The surface covered by this minibinder is a stretch of beta strands and neighboring loops on a CheW-like domain-containing protein from Planctomycetia. It offers exposed backbone for hydrogen bonding and a patch of aliphatic side chains, with charged residues around the rim.

Target sequence: MLLLTFQAAGQLYAVDAARIVEVVPRVNLRPLPHAPAFLAGVFEYRGDVVSVVDLGVLLGADPSSDRLNTRIILVDRAAPASTDVAEECDAEASSGPSSRASKPRRRSLLGLIAEQVSDLSSVDPETLIASPVQLPRAPYLGRLAETEHGMAQLITVEKVLEESLAG

Starting binder, 63 residues: SILERIKKEYEEIFKKGYGPNVEVEILRDDYGNIFVAAAKLRDPKDKNWPYPDRQILRFRRLN

In silico complex, binder last:
């Protein structure tokens, strides 16, 4: 699997590139009054209004002044991971998997602010390590990947803001 | 090819905006996804370069 690695809150994280739509420069965001501090705002992306999360704040770091080289990692929380099957049970129950490419699918776009987006790393999914600690307040923190720059924790983007947006 | 055209377009755009120390690459994963990445390389004239030797400026899924 191809991973995009970056630093946030002084630690190394990664996102599955299959979930990434685009990495863009930080744009001006429209603030959201009364939103949680980790919601930096919204912007328009190709006709869609997209919420943007400050990963540093989400991970419990203090809000910091603007960084000179900040990027937004635009992800689709509903994007399929190549086959879009959680299990390779095959598709005999869905004998028209070819129609899945034509099936209307709502995108779940989300921006993630990251200060140093430095590397793409290819990692064998079977070498991923289960996190030794599960944090109920951070369900988006996933397994660990050994990369050439150290141990990176995966961010499970489909779990970012799932409850906060509903709340 | 379409991919070579996209790579050339990105090279032209990002080198004009960021100078000659830019690398553009077409990448594939094991799942058939295709990406283009533009990276800023270390400027050899900047002795106080605060970033890694390679930094992603833009990354985009093409399919």
């Amino acid at each position: 699997m191809l991973l995009l690695t970056f630093q946030a809150a002084g630690q190394l994280y990664a996102v599955d590139a299959a979930r990434i739509v685009e990495v863009v420069p930080r744009v001006n965001l429209r603030p959201l009054p009364h939103a949680p501090a980790f919601l930096a705002g919204v912007f328009e992306y190709r006709g869609d209004v997209v919420s943007v999360v400050d990963l540093g704040v989400l991970l419990g770091a203090d809000p910091s002044s603007d960084r000179l080289n900040t990027r937004i990692i635009l992800v689709d929380r509903a994007a399929p991971a190549s086959t879009d099957v959680a299990e390779e049970c095959d598709a005999e129950a869905s004998s028209g998997p070819s129609s899945r490419a034509s099936k209307p699918r709502r995108r779940s776009l989300l921006g993630l602010i990251a200060e140093q987006v430095s590397d793409l790393s290819s990692v064998d999914p079977e070498t991923l390590i289960a996190s030794p600690v599960q944090l109920p307040r951070a369900p988006y923190l996933g397994r660990l990947a050994e990369t050439e720059h150290g141990m990176a924790q995966l961010i499970t983007v489909e779990k970012v803001l799932e409850e906060s947006l509903a709340g | 090819s379409i991919l070579e055209r996209i790579k050339k377009e990105y090279e032209e755009i990002f080198k004009k905006g960021y100078g000659p120390n830019v690398e553009v690459e077409i990448l594939r994963d094991d799942y058939g996804n295709i990406f283009v990445a533009a990276a800023k390389l270390r400027d050899p004239k900047d002795k106080n370069w605060p970033y890694p030797d390679r930094q992603i400026l833009r990354f985009r899924r093409l399919n």

In the starting design, the binder's third strand ran along this surface, with I56, F59 and R61 making backbone hydrogen bonds to the target's V117, V23 and V21, respectively. The ring of F59 sat among target residues A17, I20, V23 and L120, while binder R58 formed a salt bridge with target E22. From the binder's second strand, F35 rested against the target's L2 and A17.

All structures and binding outcomes here were predicted by computer, and none was measured. Each variant was made from the incumbent, the best design up to that point, and compared with it. Mutations always refer to the binder.

The first variant, Q55E/I56L, left predicted binding about where it was. Q55 had only brushed the target's N69, V117 and S118, and glutamate kept just the light touch on N69. Leucine lost the isoleucine's backbone hydrogen bond and close contact with target V117, and the binder also loosened at target L120 and N69. The contacts do not explain why this cost so little. The starting design remained the incumbent.

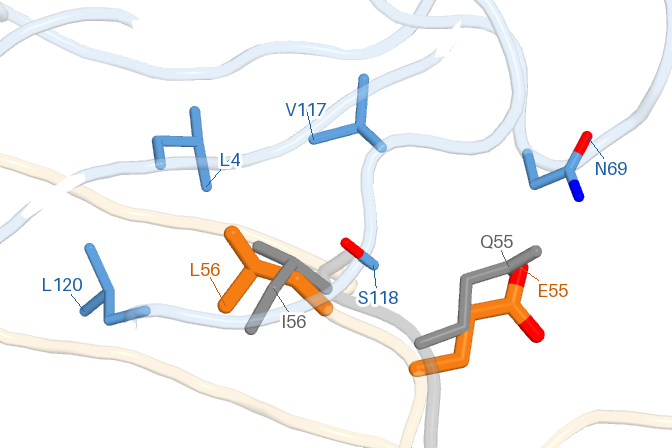
Q55E/I56L near target L4, N69, V117, S118 and L120, with old side chains in gray, new ones in orange and target residues in blue. Each close-up shows one of several predicted models, with close polar atoms joined by dashes; only those that persist from model to model count as bonds in the text.

F59Y/R61M brought a large predicted loss, and the binder could no longer be placed reliably on the target. Tyrosine added a hydroxyl to a ring surrounded by nonpolar side chains, while methionine removed the arginine group that had hydrogen bonded to the backbone of target A18. Either change, or both, could have been responsible.

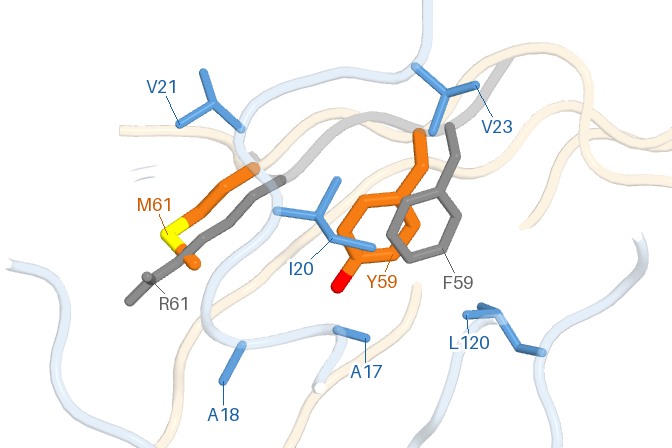
F59Y/R61M with target residues A17, A18, I20, V21, V23 and L120.

D29F was predicted to impair binding severely. The aspartate, on the binder's first strand, had only grazed the target's L2 and A18, and the phenylalanine variant had no dependable binding geometry. A large ring may not fit at this edge, although such light contacts say little about why the loss was so great.

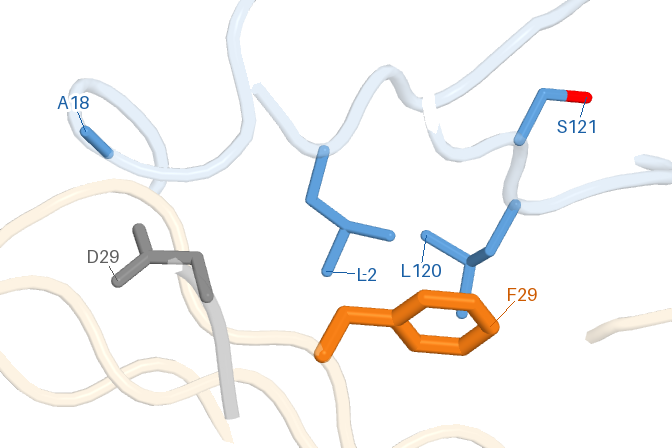
D29F laid onto the earlier design's pose, beside target L2, A18, L120 and S121.

With N33Y, the result was a predicted loss. The asparagine, on the binder's second strand, had been just within reach of target A18. Tyrosine left the binder's placement uncertain, so any explanation is tentative, but this spot may suit a small polar side chain better than a bulky one.

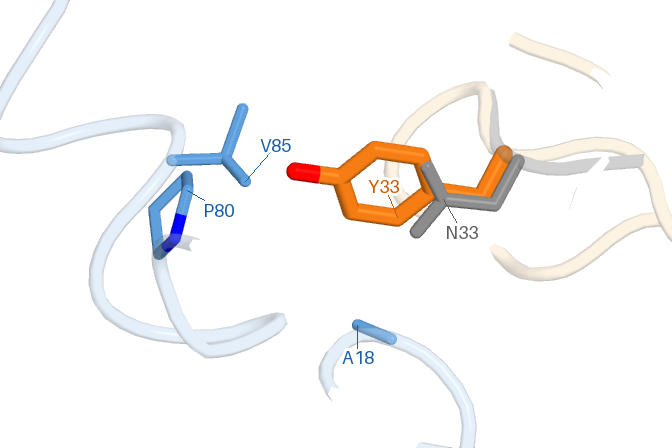
N33Y and the target's A18, P80 and V85.

F59H produced a large predicted loss. Phenylalanine had been nestled among the target's A17, I20, V23 and L120, whereas histidine yielded no trustworthy model of the complex. Histidine is also a flat ring, but its nitrogens need hydrogen-bond partners, which these aliphatic side chains cannot provide. That polarity was the likely problem.

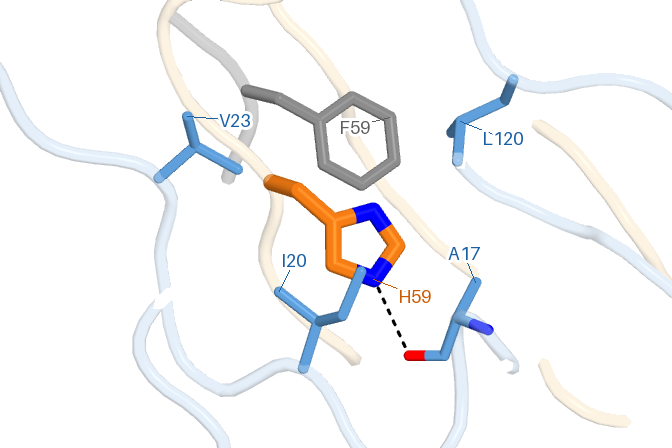
F59H with target A17, I20, V23 and L120.

At the same position, F59L was predicted to improve binding. Leucine gave up the contact with target A17 but kept those with I20, V23 and L120, along with the backbone hydrogen bond to V23. Elsewhere, binder D29 settled against target L2, binder R54 reached target D119, and binder I56 shifted its packing from target V117 to V23. A smaller, still hydrophobic side chain may have let the strand seat more comfortably. F59L was carried forward in the new incumbent.

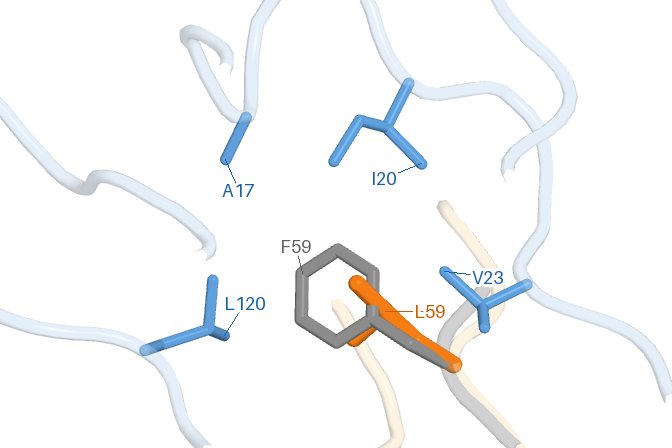
F59L among target residues A17, I20, V23 and L120.

F35Y led to a predicted loss. The ring still lay against the target's L2 and A17, and the residue now hydrogen bonded to the target backbone at A17 and A18. Binder R58 also gained a bond to the backbone of target V23, while binder I56 lost its contact with that valine. Extra hydrogen bonds need not help: a hydroxyl sheds water to enter an interface, and here the new bonds may not have repaid that cost.

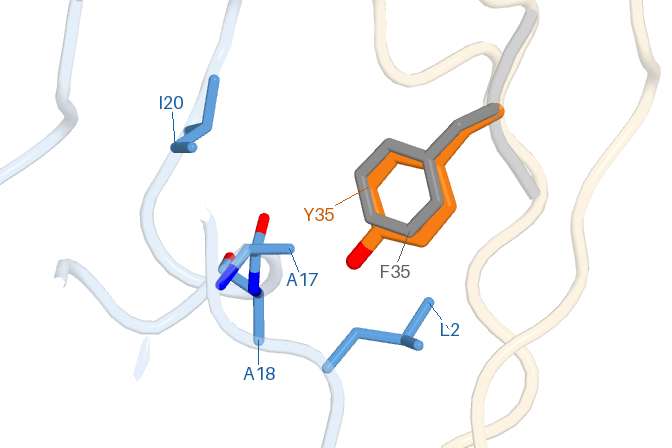
F35Y beside the target's L2, A17, A18 and I20.

N33I was predicted to impair binding. Where asparagine had skimmed target A18, isoleucine pressed against both A18 and V85, so the added contact does not account for the outcome. Taken with N33Y, it suggests that a larger, more hydrophobic residue is a poor trade for this asparagine.

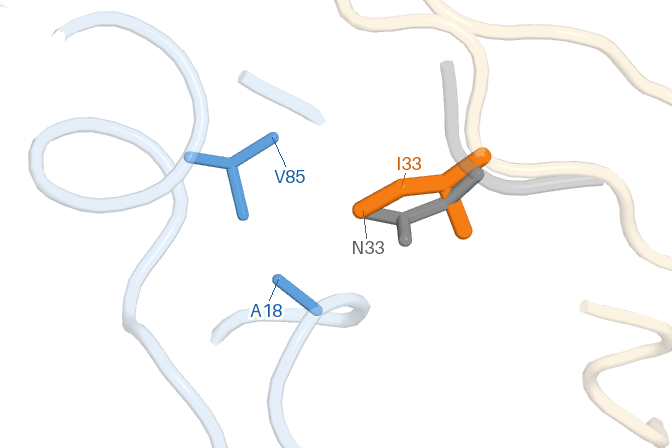
N33I with target A18 and V85.

The pair R28N/R61I gave a large predicted loss, with no reliable arrangement of the two proteins. R28 had made only glancing contact with target L2, whereas R61 had hydrogen bonded to the target backbone at A18 and V21. Isoleucine has no side-chain donor, which makes position 61 the likelier cause, but neither mutation was tested alone.

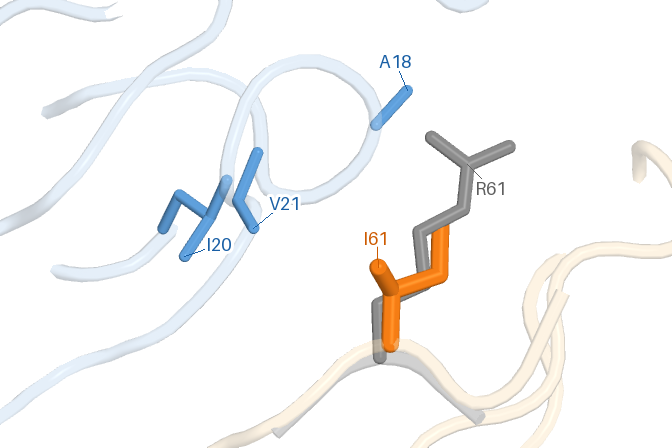
R61I near target residues A18, I20 and V21.

L59N was predicted to weaken binding sharply. Leucine had filled the space between the target's I20, V23 and L120, and with asparagine the binder's position became uncertain. The two side chains are similar in size, so the comparison points to chemistry: a polar amide probably cannot stand in for hydrocarbon in this pocket.

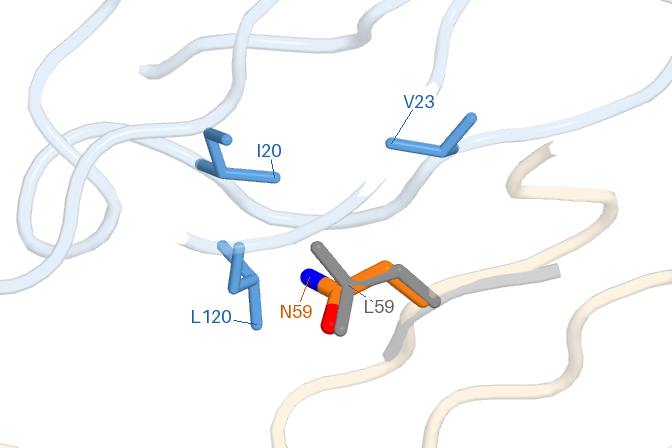
L59N laid onto the earlier design's pose, with target I20, V23 and L120.

R28K made no appreciable difference to predicted binding. Lysine kept the positive charge and, like arginine, only brushed target L2. Binder I56 lost its contact with target V23 without evident cost. This was consistent with a conservative swap at the margin of the interface, and the incumbent stayed.

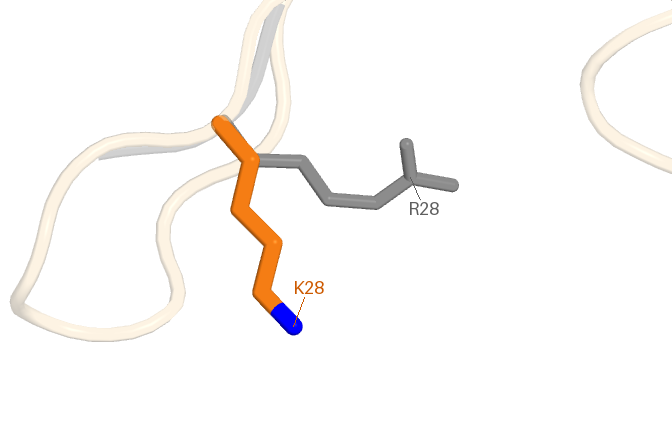
R28K, with no target residue close enough to be drawn.

For I56D, the predicted loss was large. In the incumbent, isoleucine lay against the target's V23 and D119, while its backbone hydrogen bonded to target R71, V117 and S118. The aspartate variant could not be positioned with any certainty. A negative charge between a valine and another aspartate would plausibly suffer from both burial and repulsion.

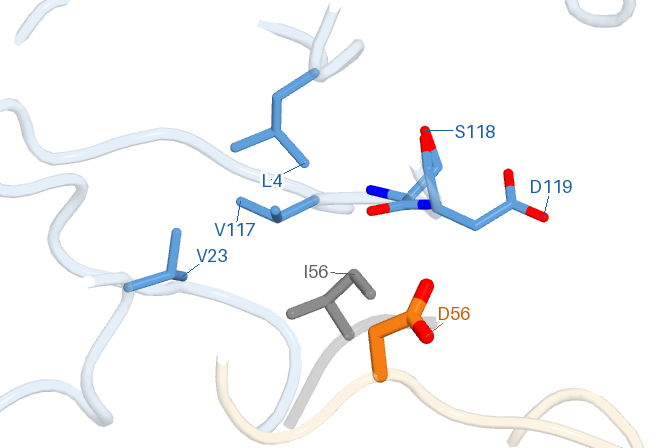
I56D with the target's L4, V23, V117, S118 and D119.

A39F/R58Y delivered a predicted gain. At position 58, tyrosine replaced the salt bridge to target E22 with a hydrogen bond and kept the packing against E22 and V24. At position 39, where alanine had made no consistent contact, phenylalanine reached target D119. Binder I56 moved from target V23 toward L4 and V117, while binder Y51 and R54 lost their contacts with target N69 and D119, respectively.

Tyrosine seems well matched to a glutamate beside a valine, offering a hydroxyl to one and a nonpolar face to the other. Still, the credit cannot be divided between the two mutations. Both joined F59L in the incumbent.

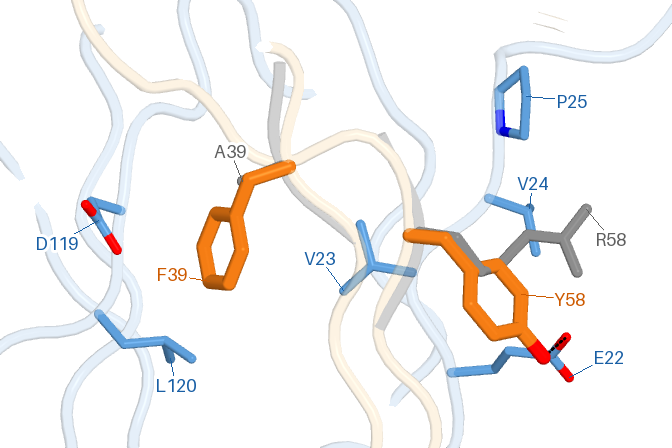
A39F/R58Y with target residues E22, V23, V24, P25, D119 and L120.

L59W/R60Y was predicted to impair binding heavily, and no convincing complex emerged. Binder R60 had been close to the target's R46, so removing its charge could in principle have eased a repulsion. Tryptophan, however, is far larger than the leucine that had fitted among target I20, V23 and L120. Crowding there is a plausible cause, though R60Y may have contributed.

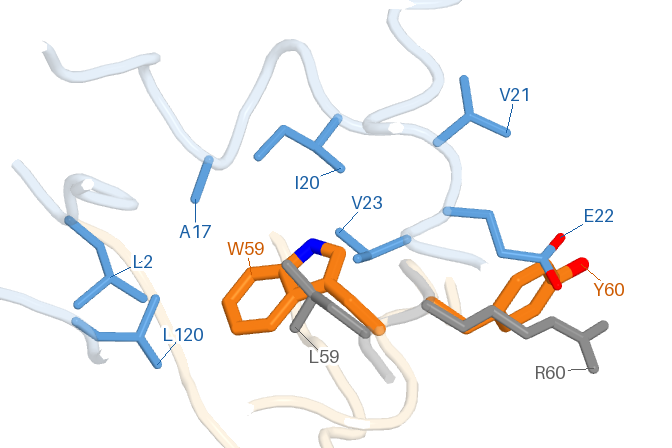
L59W/R60Y near target L2, A17, I20, V21, E22, V23 and L120.

I56F was predicted to improve binding. Isoleucine had contacted the target's L4, V117 and S118, whereas phenylalanine spanned L4, V23 and V117, and its backbone hydrogen bonding switched from target S118 to N69 and R71. Binder Y51 and Q55 also closed in on target N69, with Q55 forming a hydrogen bond. The ring probably filled this hydrophobic patch more completely and helped its neighbors settle against the target loop. I56F became part of the incumbent.

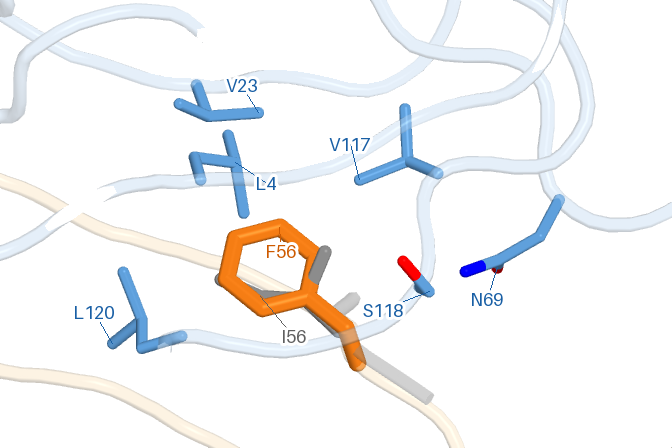
I56F with the target's L4, V23, N69, V117, S118 and L120.

F56L/Y58I resulted in a large predicted loss. Leucine touched target V23 and S118 but lost the ring's packing with L4 and V117. Isoleucine could not hydrogen bond to target E22 and made only faint contact there. Binder Q55 also lost its bond to target N69, and renewed contact between binder F39 and target D119 did not compensate. At least one of the two rings appears to matter, although this variant cannot say which mattered more.

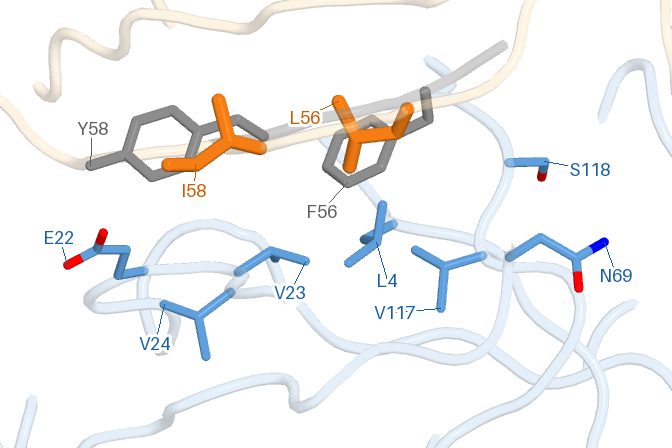
F56L/Y58I beside target L4, E22, V23, V24, N69, V117 and S118.

Predicted binding was essentially unchanged by P52G. Neither proline nor glycine made lasting contact with the target from this binder loop, though binder F56 picked up a contact with target S118. The loop apparently tolerated a more flexible residue, and the incumbent kept its proline.

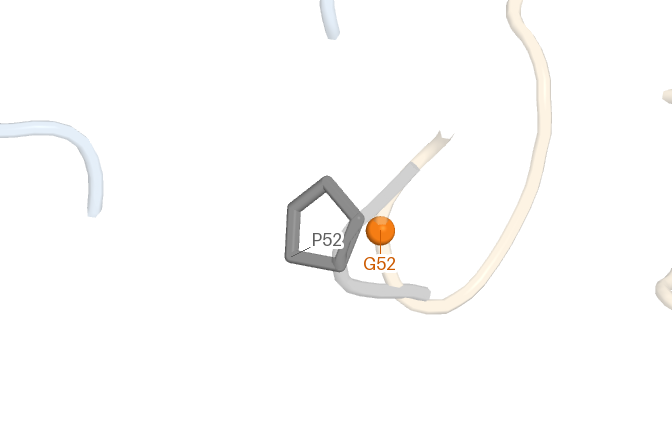
P52G, with no target residue near enough to be shown.

Y31M came out as a predicted loss. From its binder loop, tyrosine had leaned on the target's M1 and S82. Methionine instead lay along target A18, P80, A81, S82 and V85, while elsewhere binder Y51 and Q55 lost their hold on target N69. The new local contacts may have come at the expense of the fit at that other loop.

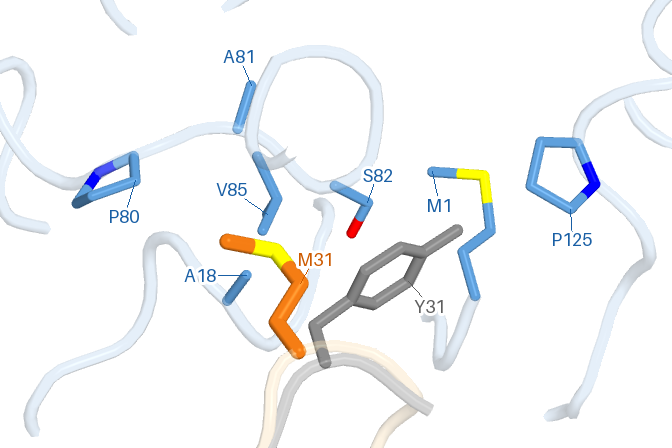
Y31M with target residues M1, A18, P80, A81, S82, V85 and P125.

D53K was roughly neutral for predicted binding. Aspartate had made no consistent contact from this binder loop, and lysine only just reached target D119. Opposite charges that meet loosely in water often contribute little, which may be why the reversal had no clear effect. The mutation was not kept.

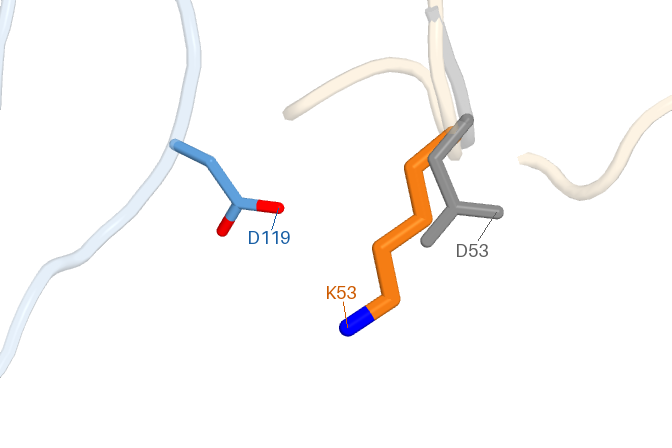
D53K and the target's D119.

The best design overall carried A39F/I56F/R58Y/F59L. It showed a large predicted gain over the starting design, and its interface was modelled with confidence.

Final sequence: SILERIKKEYEEIFKKGYGPNVEVEILRDDYGNIFVAAFKLRDPKDKNWPYPDRQFLYLRRLN

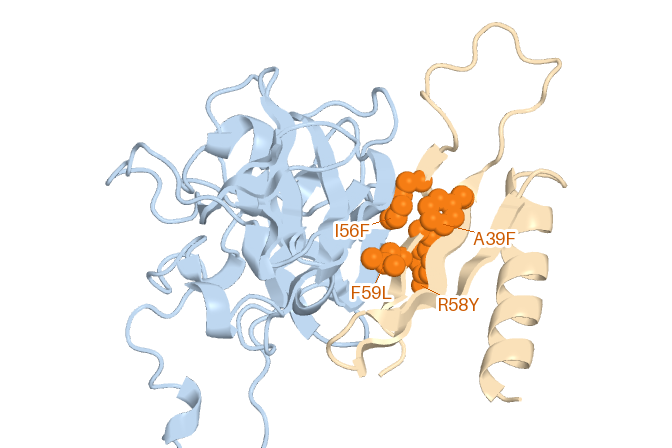
The whole final complex, with the target in pale blue, the binder in pale orange and the side chains that differ from the start as orange spheres.

Against this target, the predictions favor a binder strand, here positions 55 to 61, that pairs with the target backbone at V21 and V23 and hydrogen bonds to target N69 and R71. Its two main hydrophobic positions have different needs. Position 59, facing target I20, V23 and L120, did best with leucine and less well with phenylalanine. Position 56, facing target L4, V23 and V117, did best with phenylalanine. Between them, tyrosine at 58 is the favored partner for target E22, though it arrived together with F39, whose contact with target D119 did not persist in the final model. Binder R61, bonded to the backbone of target A18, also looks worth keeping, although it was only ever replaced in double mutants.

Around that strand, the predictions favor keeping binder F35 against target L2 and A17, binder Y31 against target M1 and S82, and the binder's small polar D29 and N33. Binder positions 28, 52 and 53 tolerated the single swaps tried there. The changes to avoid are polar side chains at 59, a negative charge at 56, a hydroxyl on the ring at 35, bulky hydrophobic residues at 29 and 33, and probably anything larger than phenylalanine at 59. Added contacts alone did not ensure a predicted gain, and matching each side chain's size and polarity to its patch of the target appeared to matter more.